# Minibinder mutations against an archaeal ArnR1-like winged helix protein

A phenylalanine on a target loop is the landmark of this site, where it joins helical leucines in a hydrophobic surface edged with charged residues. The target is an ArnR1-like winged helix-turn-helix domain-containing protein from Archaea, and the binder is a 68-residue miniprotein with three helices.

Target sequence: MQSLHNIEGKNIKEMDALEIALSLKRRPAYVQCYCILKCVSMNSNLKLYQLSRLLGLDYYQVMKRVSELSIKGFLHIKNGTISITDDGIKLKDALESLIMLLHAKDVDEEDVSKRLSLYEILA

Starting binder: MSKKRKKAIKAFSKIIKKIFGDLSSFVIDLITGKAPDGSPMPEENRPPPSLKSDEEYDEYVLKKFKKQ

Predicted complex (target, then binder):
């Protein structure tokens, strides 16, 4: 099924932040980190080679990013498998908002700033 | 360069300082481009799906790219 679905007028096709991030010709470090955090949040028991394959990023680049995120407390590595921490979820959501602001079509900069401010309130 | 990007990074940095405290400098360095960018790699350059572990992948890469 490739068509948009209109149930209650809500199912208009939108690119989510992960789709946007994966479509970029070049991925800045914050995009790469977002993709890693999002994938780990969606999939338990991921390993580095799986992340490299899923994201289409160089294995040693993924290893560098995962190591940086783990040292800072955004990811946890146990027995070669990677999980996201509470701080990692906060970073994922903040980077998602940034990606929407910088790369999404038709996004109002003031609306994204409001979303980021709401994230601060709710955290 | 772009005015939109500069404005967005400035707004994001204010919020990041409020949310992350001591970690905010790391997050800001991610968005200001202190780390190298990357392009998506073609399928033929991705790790083979037959590898079973990170150790096997490390051995594969070392053998393949040792003399690069």
């Amino acid at each position: 099924m490739q068509s948009l679905h209109n149930i209650e007028g809500k199912n208009i096709k939108e690119m989510d932040a992960l789709e946007i991030a994966l479509s970029l010709k070049r991925r800045p470090a914050y995009v790469q980190c977002y993709c890693i955090l999002k994938c780990v949040s969606m999939n338990s028991n991921l390993k580095l080679y799986q992340l490299s394959r899923l994201l289409g990023l160089d294995y040693y680049q993924v290893m560098k990013r995962v190591s940086e995120l783990s040292i800072k407390g955004f990811l946890h590595i146990k027995n070669g498998t990677i999980s996201i921490t509470d701080d990692g979820i906060k970073l994922k959501d903040a980077l998602e908002s940034l990606i929407m602001l910088l790369h999404a079509k038709d996004v109002d900069e003031e609306d994204v700033s409001k979303r980021l401010s709401l994230y601060e309130i709710l955290a | 360069m772009s005015k939109k990007r500069k404005k967005a990074i400035k707004a994001f940095s204010k919020i990041i300082k409020k949310i992350f405290g001591d970690l905010s400098s790391f997050v800001i360095d991610l968005i200001t481009g202190k780390a190298p960018d990357g392009s998506p790699m073609p399928e033929e350059n991705r790790p083979p799906p037959s590898l079973k572990s990170d150790e096997e992948y490390d051995e594969y890469v070392l053998k393949k790219f040792k003399k690069q």

All structures and outcomes here are computed predictions, so real binding may differ. Each mutant is made from and compared with the parent, meaning the best design so far. Mutations are always in the binder.

## K4→N + D37→S

K4 in helix 1 lies against target E109, and loop residue D37 against target P28. The mutant ranks about level with the parent and is set aside. N4 meets target V112, S37 has no lasting partner, and the binder shifts, costing I15 and I19 contacts.

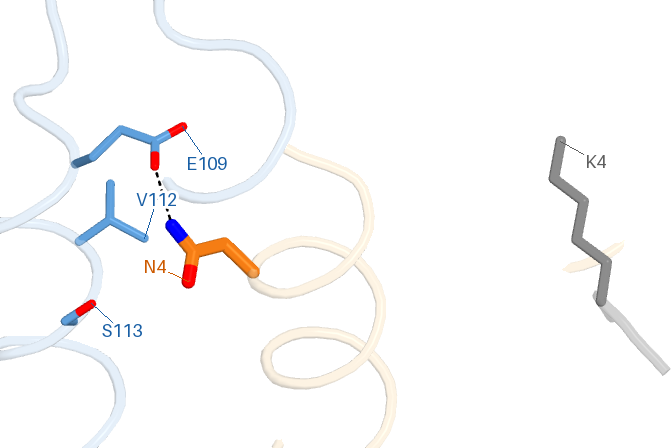
K4→N near target E109 and V112, with the old side chain gray, the new one orange and target residues blue. In every panel, a dashed line is a polar contact in that particular model; the discussion ignores those that don't recur across predictions.

## R46→P

Loop residue R46 has no consistent target contact. Proline leaves the modelled interaction essentially unchanged, so the parent stays. In an altered pose, P46 grazes target Y60 and binder I19 reaches target K90, apparently to little effect.

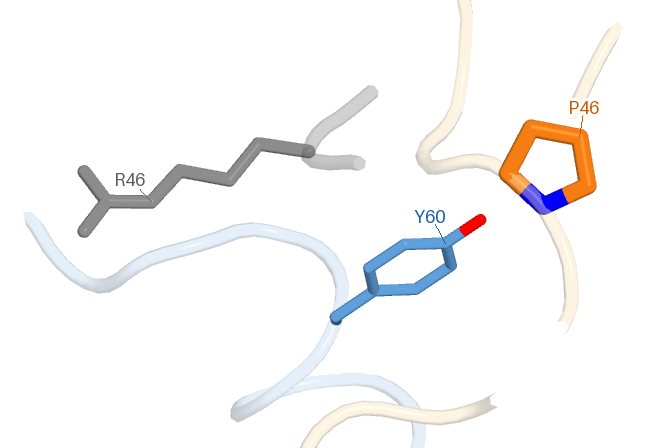
R46→P beside target Y60.

## F20→Y + F26→H

F20 in helix 1 sits among target F74, K90, L91 and A94, while F26 in helix 2 meets target E68, L69, K72 and F74. This pair ranks worse, and the model cannot place the binder reliably. Added polarity around F74 is a plausible cause, though the two mutations are not separated here.

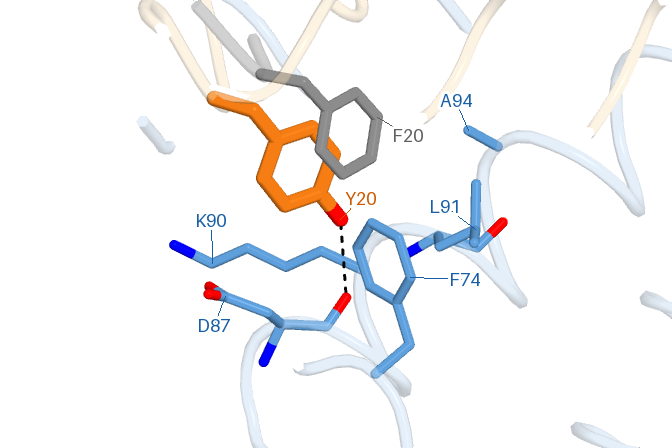
F20→Y among target F74, K90, L91 and A94.

## P47→W

P47, in a loop, has no regular partner on the target. The ranking hardly moves, and tryptophan is not kept. W47 only brushes target S52, while the repositioned binder loses the contact between its F26 and target E68.

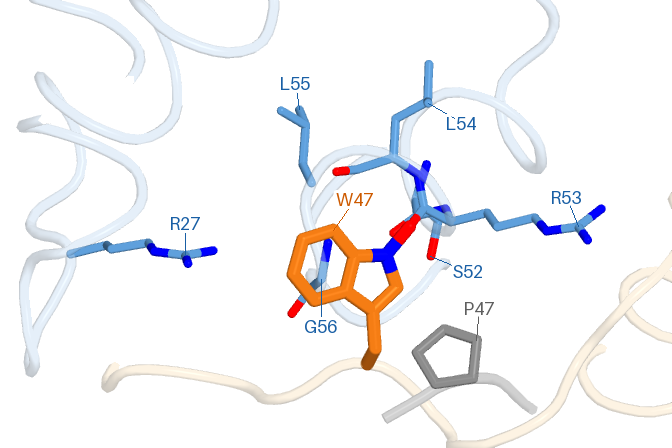
P47→W near target R27, S52 and R53.

## P36→D

The loop backbone at P36 hydrogen-bonds to target R65. With aspartate, the modelled interaction gets stronger, and this mutant becomes the parent. D36 rests against target P28 and A29 and hydrogen-bonds to the A29 backbone. Removing the proline ring may let the loop settle, and an acid plausibly suits the nearby target K64 and R65.

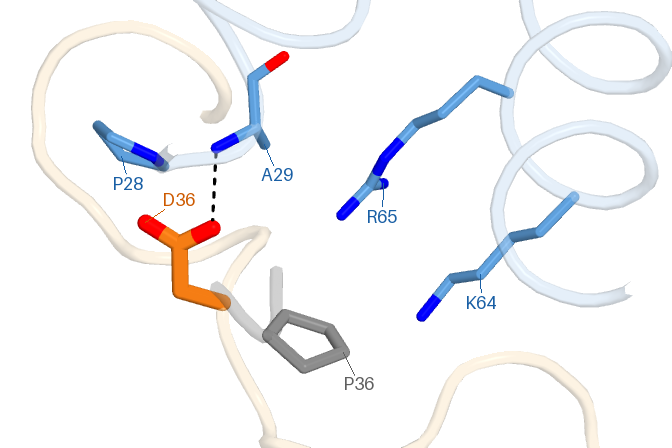
P36→D with target P28, A29, K64 and R65.

## Y57→G

In the new parent, Y57 of helix 3 leans on target Y59. Removing the side chain makes little difference to the ranking, and the parent stands. G57 has no stable contact, and other contacts rearrange as the binder moves, suggesting that the ring is dispensable.

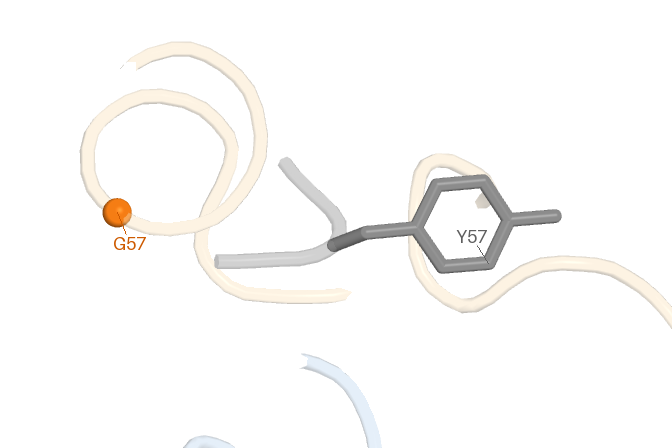
Y57→G, with no target residue close enough to show.

## L30→K

L30 in helix 2 nestles against target Y30 and C33. By the model, the lysine mutant is less likely to bind. No dependable pose emerges, but burying a charge in this largely nonpolar spot is probably costly.

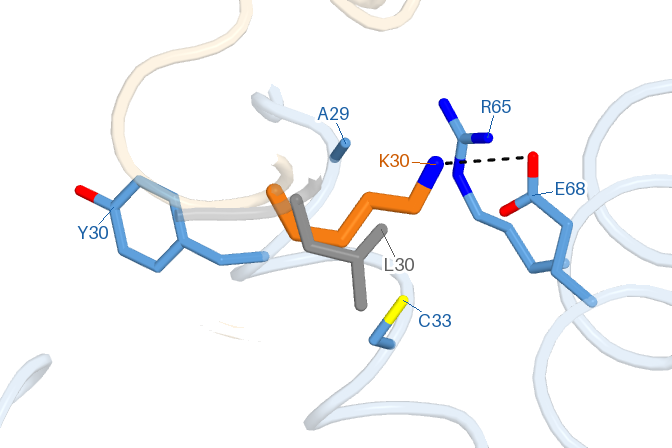
L30→K near target A29, Y30 and C33.

## L30→M

The same leucine, against target Y30 and C33, now becomes methionine. The result ranks worse. M30 keeps both partners and adds target A29 and L91, but the binder moves: its F20 loses target A94, and its R46 and P47 lose target Y60. Shape seems to matter here as well as hydrophobicity.

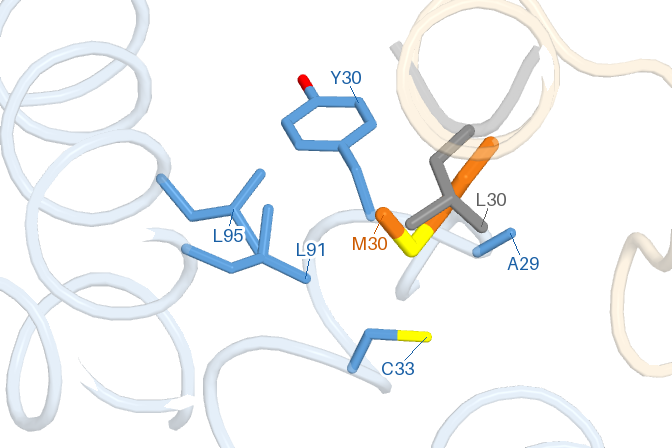
L30→M among target A29, Y30, C33 and L91.

## I16→L + L23→F

I16 in helix 1 just reaches target A94, and L23 in helix 2 contacts target K72 and F74. The modelled interaction gets much weaker, leaving the binder's position uncertain. A ring at 23 may crowd target F74, although I16→L could also contribute.

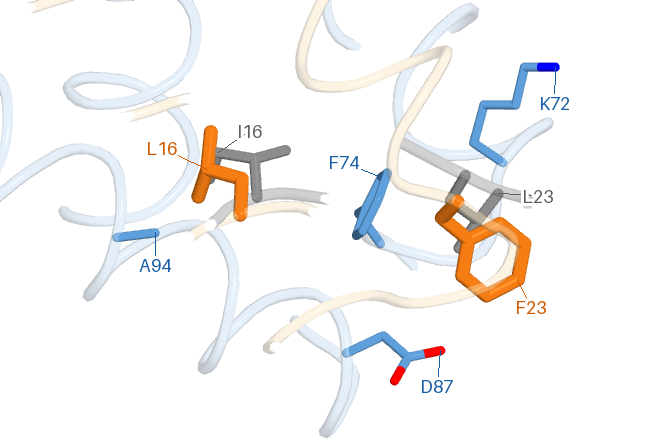
I16→L + L23→F with target K72, F74 and A94.

## D37→H

In this parent's loop, D37 makes no sustained target contact. Histidine ranks worse. It skims target R26, while binder F20, V61 and F65 each lose a contact, so the cost may lie away from the mutation.

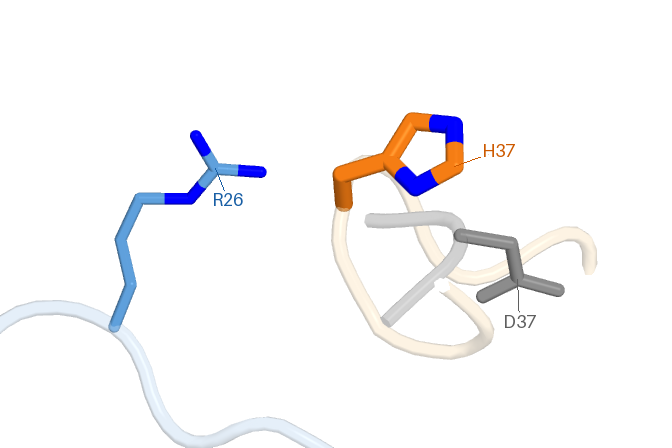
D37→H beside target R26.

## L23→F + D36→S

L23 touches target K72 and F74, and D36 holds target P28 and A29. By the model, binding becomes far less likely, with no trustworthy pose. Both mutants containing L23→F fare badly, which casts suspicion on it, but neither tests it alone.

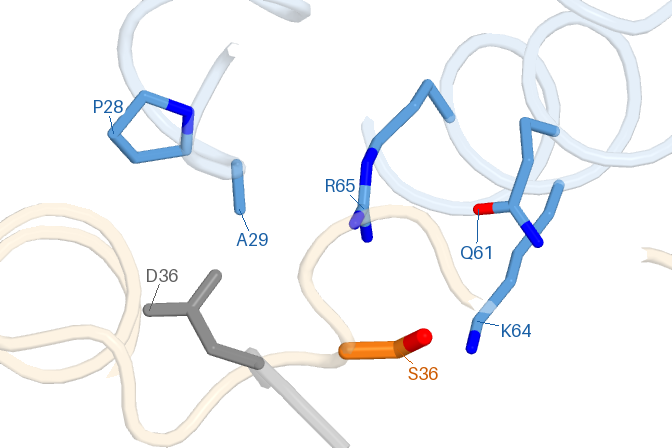
D36→S near target P28, A29, K64 and R65.

## F20→Y

F20, surrounded by target F74, K90, L91 and A94, now changes by itself. The mutant ranks far worse and cannot be placed with confidence. The only addition is a hydroxyl, so the pocket probably lacks either room or a hydrogen-bond partner for it.

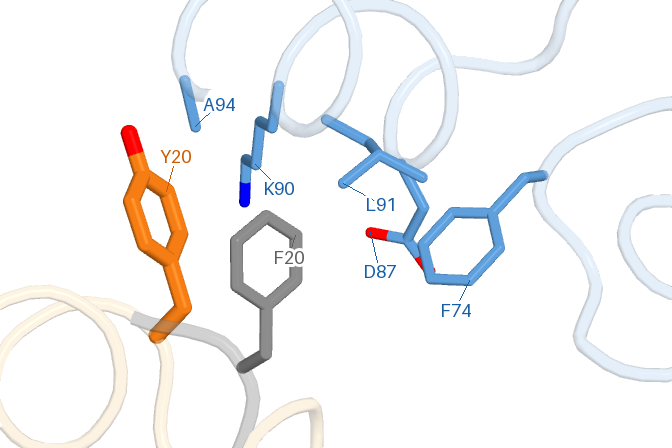
F20→Y with target F74, D87, K90, L91 and A94.

## D58→Q

Binder D58 in helix 3 hydrogen-bonds to target Y59. Predicted binding stays about the same, and the parent is retained. Q58 meets target I77 and bonds to the target G80 backbone, perhaps an even trade of polar contacts.

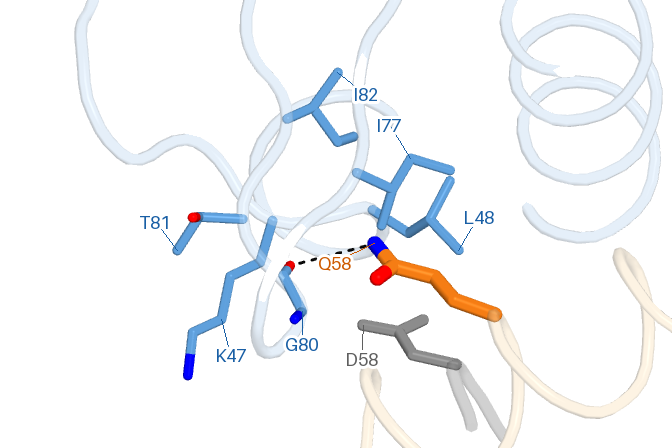
D58→Q near target L48, I77 and G80.

## R5→I + D36→Y

R5 in helix 1 lies along target L102 and hydrogen-bonds to its backbone, while D36 engages target P28 and A29. Together the mutations weaken the modelled interaction sharply, and the pose is unresolved. Lost hydrogen bonds or added bulk in the loop could be responsible.

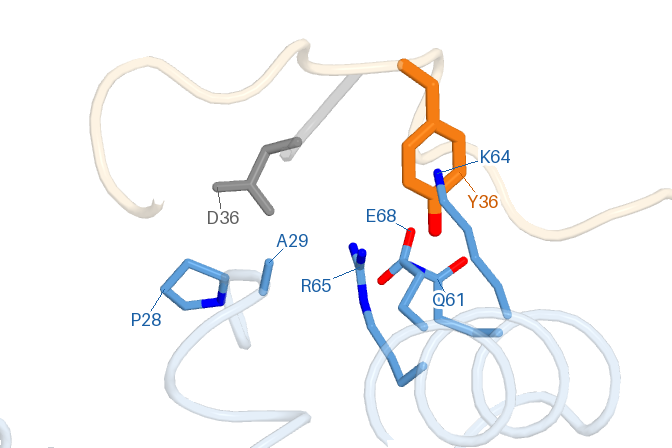
D36→Y with target P28, A29, K64 and R65.

## D58→W

Binder D58, still bonded to target Y59, is replaced by tryptophan. There is no real change in rank, so it is not carried forward. W58 spreads over target L48, M63, V66, S67, I77 and G80, but contacts lost by binder P47, D54 and V61 may cancel that gain.

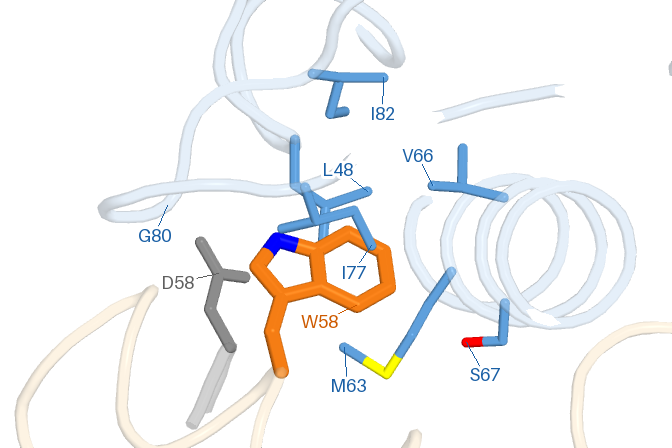
D58→W among target L48, M63, V66 and I77.

## A8→I

A8 in helix 1 makes only glancing contact with target L101 and L102. Isoleucine ranks better and joins P36→D in the parent. I8 fits against both leucines and target V112, and binder F12 gains target L101 and Y119. The larger side chain probably fills a hydrophobic gap that alanine leaves open.

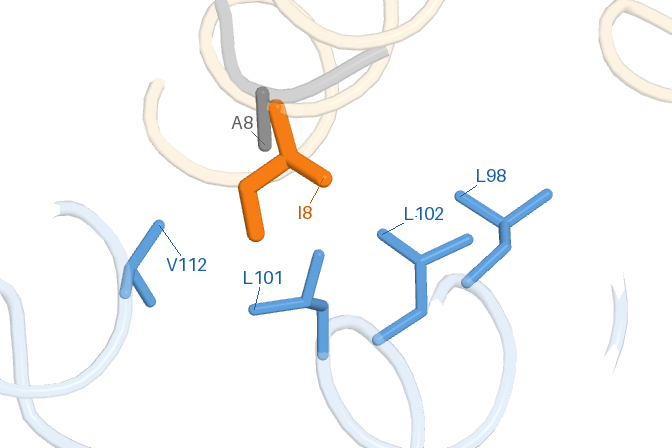
A8→I with target L101, L102 and V112.

## D54→V

D54 in helix 3 lightly touches target Y49. By the model, the mutant is about as likely to bind, and aspartate stays. V54 reaches target L48, S67 and I77; these contacts do not explain why nothing is gained.

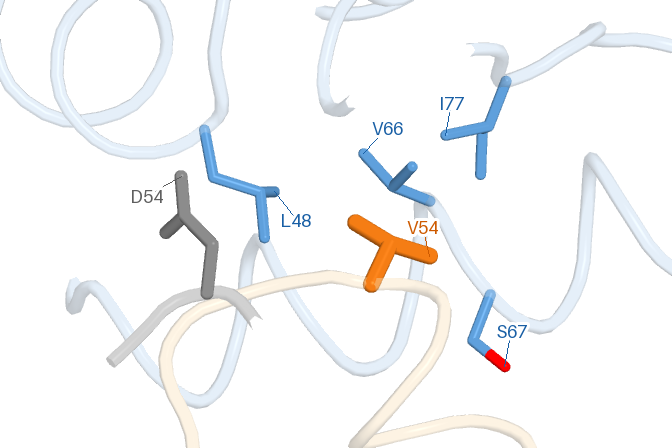
D54→V near target L48, S67 and I77.

## F20→G

F20 still occupies the pocket of target F74, K90, L91 and A94. Glycine ranks far worse, and the model finds no convincing pose. Losing the ring presumably empties the pocket, and glycine may also loosen helix 1.

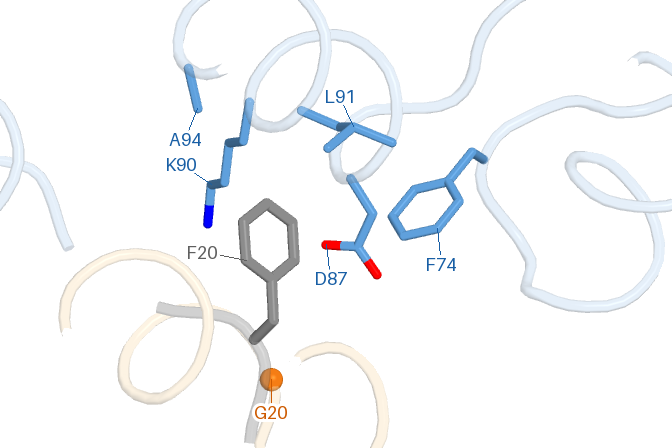
F20→G amid target F74, K90, L91 and A94.

## Y57→K + D58→L

In helix 3, Y57 rests on target Y59, and binder D58 now forms a salt bridge with target K47. The modelled interaction gets much stronger, and both mutations are kept. K57 lies along target Y59 and M63, and L58 against target L48 and I77. Elsewhere, binder I31 gains target L95, and binder P40 gains target D58 and Y60. Leucine may fit this nonpolar patch better than polar glutamine or bulky tryptophan, but neither mutation is tested alone, so the credit belongs to the pair.

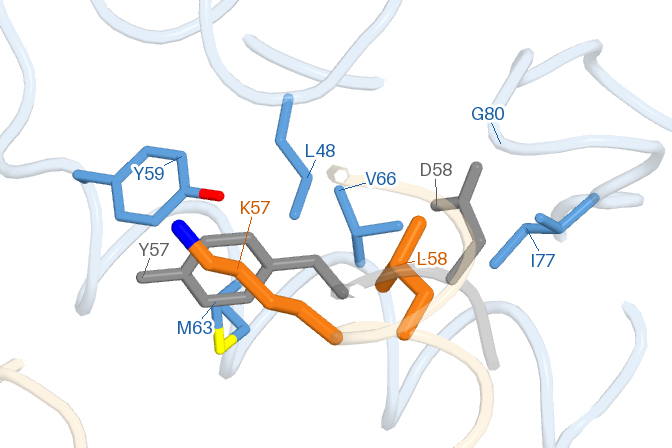
Y57→K + D58→L with target L48, Y59, M63 and I77.

## P36→D + A8→I + Y57→K + D58→L

The best design overall carries these four mutations. It ranks far better than the start, and its predicted interface is confident.

Final binder: MSKKRKKIIKAFSKIIKKIFGDLSSFVIDLITGKADDGSPMPEENRPPPSLKSDEEKLEYVLKKFKKQ

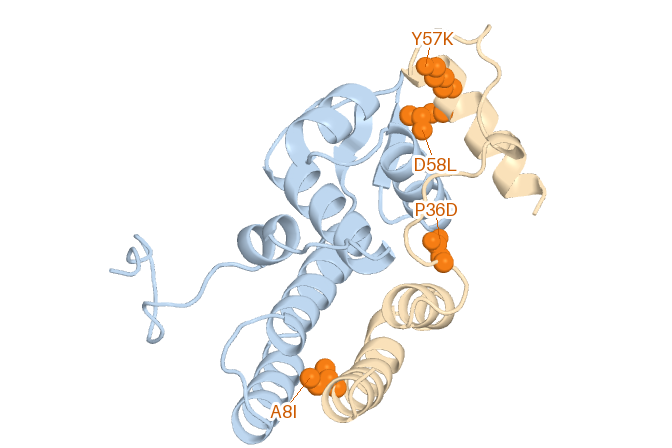
The final complex, with the target pale blue, the binder pale orange and side chains that differ from the start as orange spheres.

## What this target wants from a binder

The predictions favor a hydrophobic core around target F74, supplied by binder F20, L23 and F26. Position 20 has the clearest preference, with phenylalanine far ahead of tyrosine or glycine. At 30, leucine beats both lysine and methionine. Along helix 1, isoleucine is preferred to alanine at 8, working beside F12 on the surface around target L101.

In the loop, the model favors aspartate over proline at 36. Its partners vary with the pose: in the final design it forms salt bridges with target K64 and R65, despite the like charge of target E68 nearby. On helix 3, the favored combination is K57 with L58, covering target Y59, M63, L48 and I77.

The predictions argue against polar groups or cavities in the core, and against histidine at 37. L23→F, F26→H, I16→L, R5→I and replacements of D36 are suspect, though each appears only in double mutants. Extra contacts alone are a poor guide: M30, V54 and W58 all touch more of the target without improving predicted binding.